The lipoprotein carrier LolA posed a problem of mixed chemistry. At the site in question, hydrophobic side chains lay among glutamines and acidic loops, so a binder had to cover greasy surface without leaving polar groups buried and unpaired.

The target sequence was: MKIKVFILITALWANVAISGNSKTNQFFEFFNSVESLKANFSQTVYDEGFTLISSTTGSFAFQRPKKLFWHTKKPNDQILLLNNHELWQIDTELEQAVLQEKKDLSKTPLYWLINRPDSLKNTPKFSHSEGGIDWYLAANTYSQPIEFGFTDGLLRAISLDNELGQIITITFDQLAINPTITPKTFELSIDSSFDIIR

The starting design, an 80-residue minibinder, was: MSKLRIRVITKHYPNFFFLSPEADGSRFSLKFVEDVFKELLEINGKDEKELKKYIKEYEKKGKKAITFKQVVELYDKILG

However reasonable they may seem, all the structures and binding effects here were computed, and none was measured. Each mutant was compared with the parent sequence, meaning the best design up to that point. Substitutions were always in the binder, and the residues they touched belonged to LolA.

We begin with F17K/A65L. Phe17, in the binder's second helix, lay against LolA's Gln43, Leu160, Ile168 and Ile170, while Ala65, on a strand, grazed Val98 and Ile197. Predicted affinity fell sharply, and no reliable complex emerged. Burying lysine's charge among hydrophobic residues was a likely cost, although A65L may have contributed.

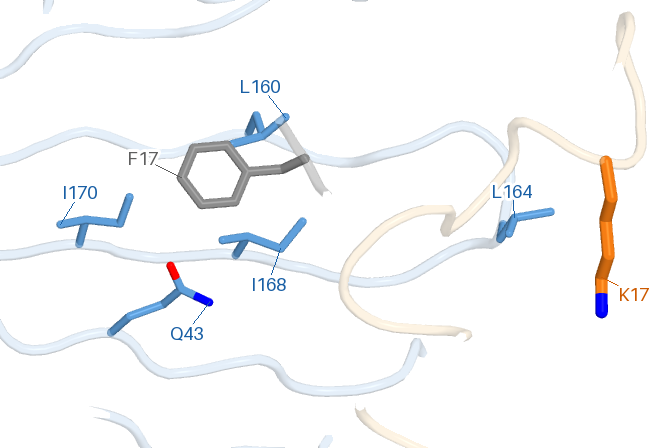
F17K is overlaid on the parent pose near LolA's Leu160, Ile168 and Ile170, with the old side chain gray, the new one orange and target residues blue. The close-ups each come from a single predicted structure, whose polar contacts are dashed; only those that persist from model to model count as bonds in the text.

F17P/L19F changed the same phenylalanine along with Leu19, which rested on the target's Leu80, Leu87 and Gln100. Computed binding went far down, leaving the binder's placement uncertain. Proline may have distorted the helix, or the new ring may have crowded its neighbors.

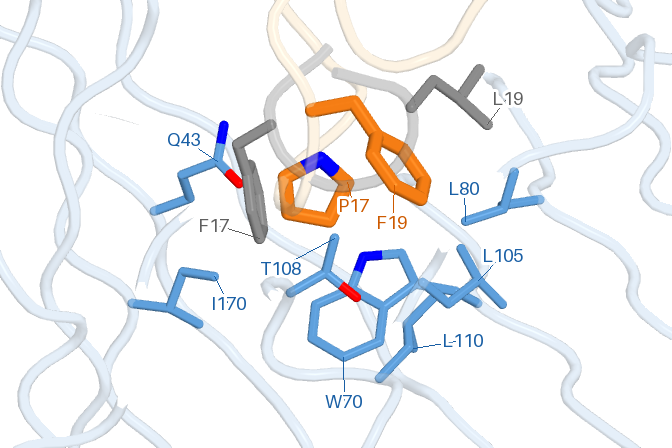
F17P/L19F is shown with LolA's Trp70, Leu80, Leu110 and Ile170.

In I6V/D24E, the first helix's Ile6 had contacted LolA's Leu164 and Gln166, and the loop residue Asp24 had brushed Lys102. The pair was predicted to be harmless, but brought no gain and was not kept. Val6 retained both partners and Glu24 found no lasting one, suggesting that a smaller hydrophobic residue sufficed at position 6.

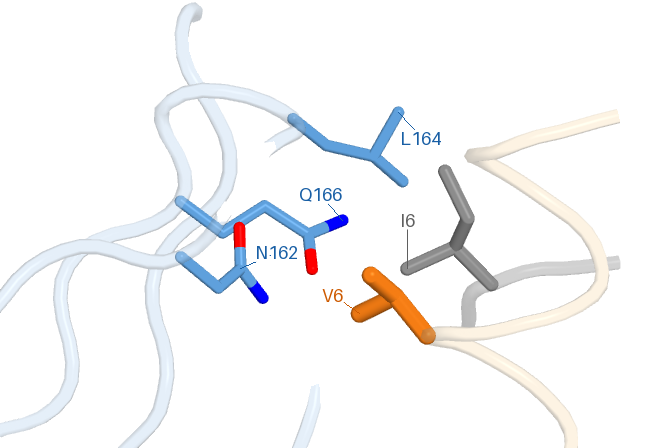
I6V appears beside LolA's Leu164 and Gln166.

Next came P14Y/R27W/K31R. Pro14 sat against the target's Thr56, Thr72 and Gln78, its backbone hydrogen-bonded to Gln43. Arg27 bonded to the backbones of Leu99 and Arg198 and paired with Glu101, while Lys31 leaned on Leu94 and Gln96. Predicted binding was much weaker, with no dependable pose. The bulky rings plausibly disrupted a snug fit and a polar network, but their effects could not be separated.

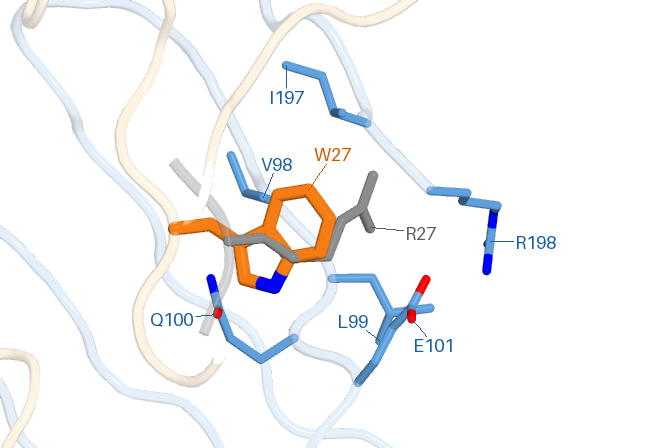
R27W is overlaid on the parent pose near LolA's Leu99, Glu101 and Arg198.

D24T/R27E/K31E altered the lightly engaged Asp24 and reversed two charges, those of Arg27 beside LolA's Glu101 and Lys31 beside its Gln96. This was predicted to diminish binding greatly, and the binder found no convincing position. Replacing a salt bridge with repulsion from Glu101 offered one explanation.

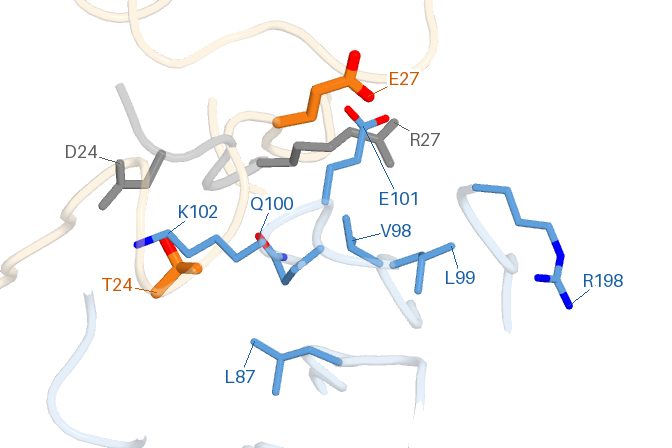
D24T/R27E is overlaid on the parent pose near LolA's Glu101 and Lys102.

E22N/S29Y replaced Glu22, which lay near the like-charged Glu163 of the target, and Ser29, a strand residue hydrogen-bonded to Gln96. Predicted affinity fell steeply, and no trustworthy complex remained. Any relief of repulsion was perhaps outweighed by putting a large ring in a small serine's place.

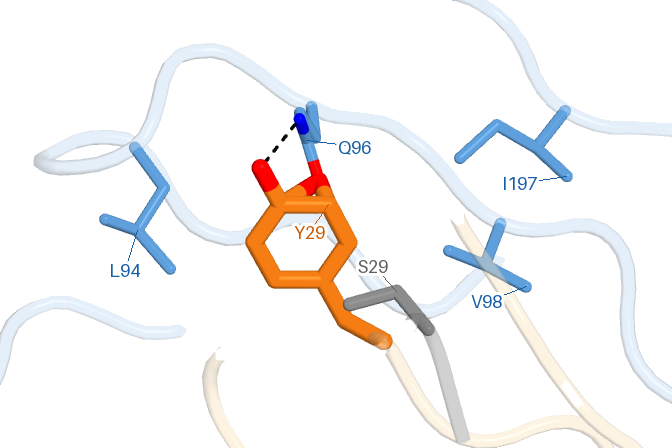
S29Y is shown with LolA's Leu94, Gln96 and Val98.

F17A/D24S/S26L took the Phe17 ring away from LolA's Leu160, Ile168 and Ile170, and changed two loop residues that skimmed Lys102 and Gln100. Computed binding went up greatly, and this mutant became the parent sequence. Ala17 touched Val45 and Ile168 and made a backbone hydrogen bond to Asn162, while Leu26 settled against Gln100. The binder's Phe16 now reached Leu164, and its Phe18 reached Gln43 and Leu160. A small, uncharged, helix-friendly residue may have let the helix seat better, as lysine and proline would not, though no substitution was tested alone.

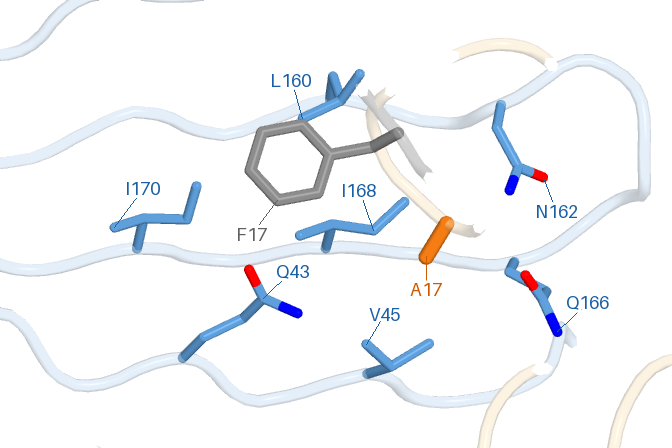
F17A appears among LolA's Val45, Leu160, Asn162 and Ile168.

On that background came K11H/F18Q. Lys11 only grazed the target's Ile53 and Asn76, whereas Phe18 nestled among Gln43, Trp70, Pro109, Leu110, Leu160 and Ile170. The mutant was predicted to be very harmful and gave no credible pose. Glutamine was probably a poor replacement for a ring in such hydrophobic surroundings.

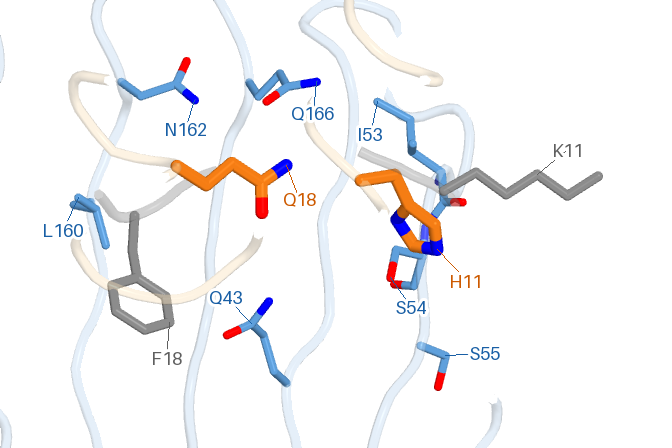
K11H/F18Q is overlaid on the parent pose near LolA's Gln43, Ile53 and Leu160.

K11F/A23V/G25Y changed Lys11 again, together with two loop residues: Ala23, which had no stable partner, and Gly25, which brushed LolA's Gln100 and Lys102. Predicted binding was far weaker. Val23 gained Glu163 and Leu164, but the new rings hardly engaged, and the binder's Tyr13, Ala17 and Phe18 lost contact with Gln89, Val45 and Gln43, respectively. Extra bulk at the edge may have unseated the center.

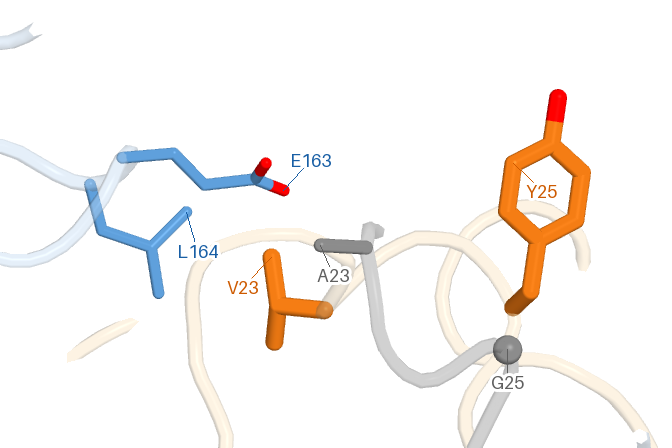
A23V/G25Y is shown near LolA's Glu163 and Leu164, with the parent binder laid onto the new pose.

K3H/I6Q concerned the first helix, where Lys3 formed a salt bridge with the target's Glu48 and Ile6 met Leu164 and Gln166. Computed binding went down. His3 scarcely reached Glu48, and Gln6 kept only Leu164, so both lost charge pairing and poorer packing could have mattered.

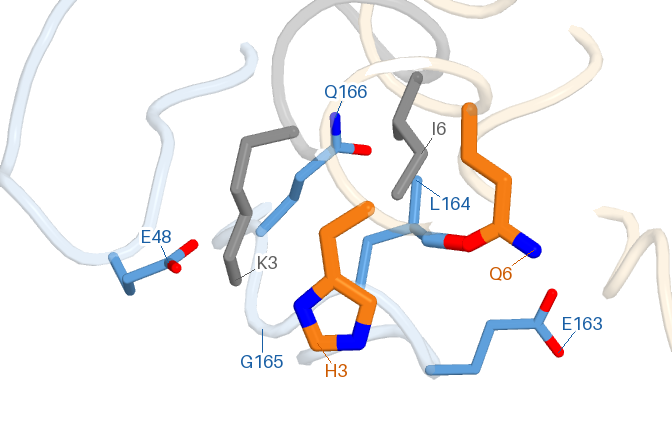
K3H/I6Q appears with LolA's Glu48, Leu164 and Gln166.

I6V/L19K shortened that same isoleucine and replaced Leu19, which lay on LolA's Leu80. Predicted affinity fell a long way, with no well-defined complex. Because Val6 had been tolerated earlier, suspicion rested on the charged lysine beside a hydrophobic patch.

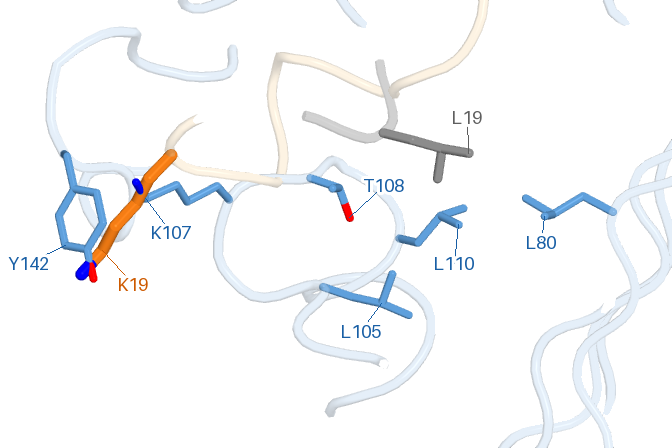
L19K is overlaid on the parent pose near LolA's Leu80 and Leu110.

I6F/L19S revisited those positions, facing the target's Leu164 and Leu80, respectively. It was predicted to diminish binding severely, and the pose was unresolved. Serine probably left Leu80 poorly covered, though Phe6 might also have been too large.

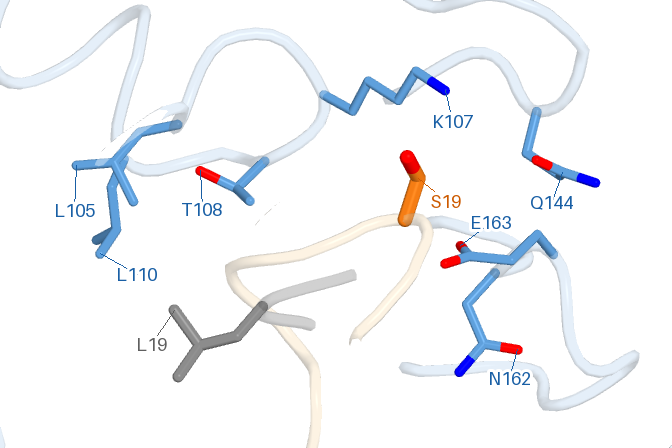
L19S is overlaid on the parent pose near LolA's Thr108 and Leu110.

In N15L/S29Q, Asn15 had lightly touched LolA's Gln43, Trp70, Thr72 and Leu80, and Ser29 had bonded to Gln96. Computed binding went down markedly, and the binder adopted a different pose. Leu15 met Trp70, Pro109 and Ile170, while Gln29 hydrogen-bonded to Asn76, Asp91 and Glu93. These new contacts apparently did not make up for the arrangement they replaced.

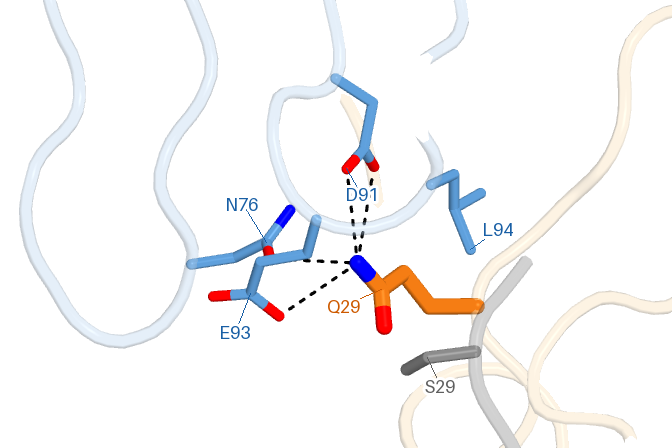
S29Q is shown near LolA's Asn76, Asp91 and Glu93, with the parent binder laid onto the new pose.

R5L/S20F replaced Arg5, a first-helix residue without a steady partner, and Ser20, a loop residue hydrogen-bonded to the target's Glu163. Predicted affinity rose, making this the parent sequence. Phe20 lay against Glu163, the binder's Glu22 no longer sat close to that acid, and Leu5 stayed unengaged. Added packing and reduced repulsion were plausible causes, although an indirect effect of Leu5 remained possible.

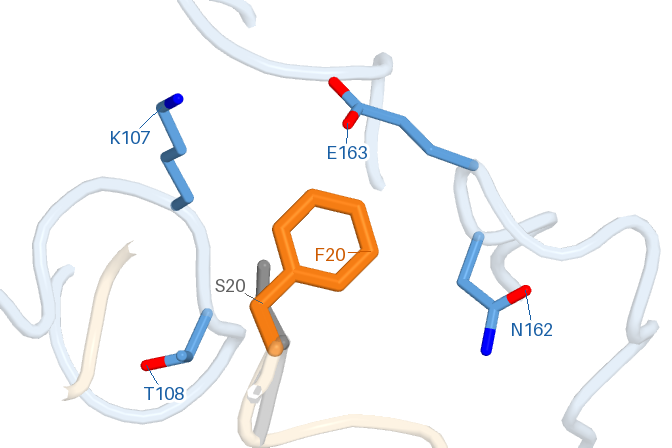
S20F appears beside LolA's Thr108, Asn162 and Glu163.

L19N/K64L/A65I changed Leu19, on LolA's Leu80, along with Lys64 and Ala65, which touched Ile197 firmly and faintly, respectively. Predicted binding was weaker. Ile65 took over the contact with Ile197 as Leu64 withdrew, but Asn19 had no lasting partner, and the binder's Phe18 and Leu26 lost Leu110 and Gln100. A polar residue at position 19 probably loosened the hydrophobic center.

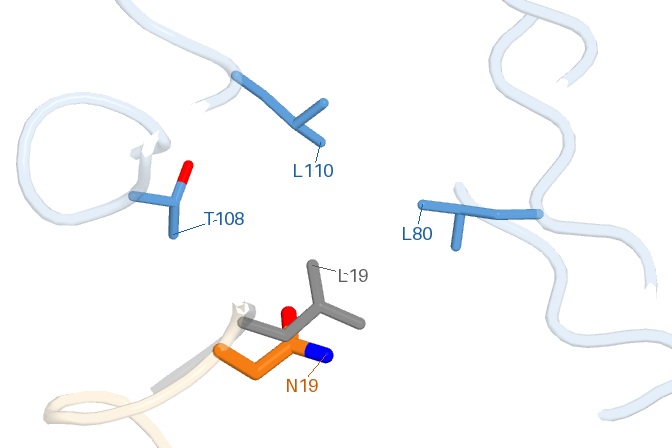
L19N is shown with LolA's Leu80, Thr108 and Leu110.

The best design overall therefore carried R5L/F17A/S20F/D24S/S26L. Its predicted binding was far stronger than that of the start, and its interface was modelled with confidence.

Its sequence was: MSKLLIRVITKHYPNFAFLFPEASGLRFSLKFVEDVFKELLEINGKDEKELKKYIKEYEKKGKKAITFKQVVELYDKILG

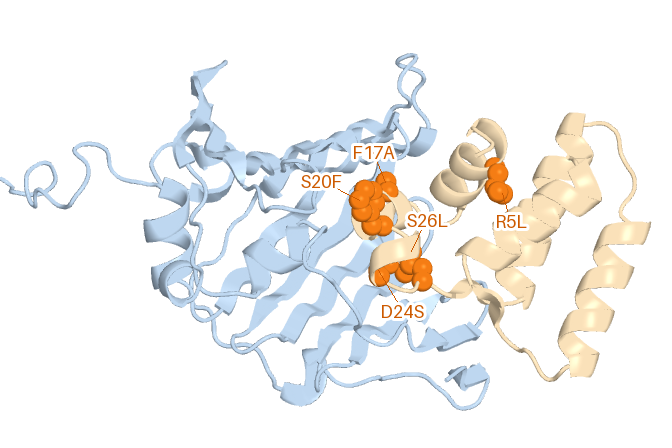
The whole final complex shows LolA in pale blue and the binder in pale orange, with side chains that differ from the start as orange spheres.

So what did LolA want from a binder? The predictions favored a hydrophobic second helix with the right size at each position: Pro14 against the target's Thr56, Phe16 on Leu164, a small Ala17 by Val45 and Ile168, an aromatic Phe18 among Pro109, Leu110 and Ile170, and Leu19 on Leu80. They also favored nonpolar loop residues, Phe20 and Leu26, lying along Glu163 and Gln100.

Around that center, the preferred binder kept a modest hydrophobic residue at position 6, positive Lys3 and Arg7 opposite LolA's Glu48 and Asp47, Arg27 bonded to the target's backbone, and Ser29 and Lys31 beside Gln96. Since substitutions came in groups, the warnings were inferences, but the predictions argued against charge or proline at position 17, polar residues at 18 and 19, acids at 27 and 31, and added bulk at 14, 23, 25 and 29.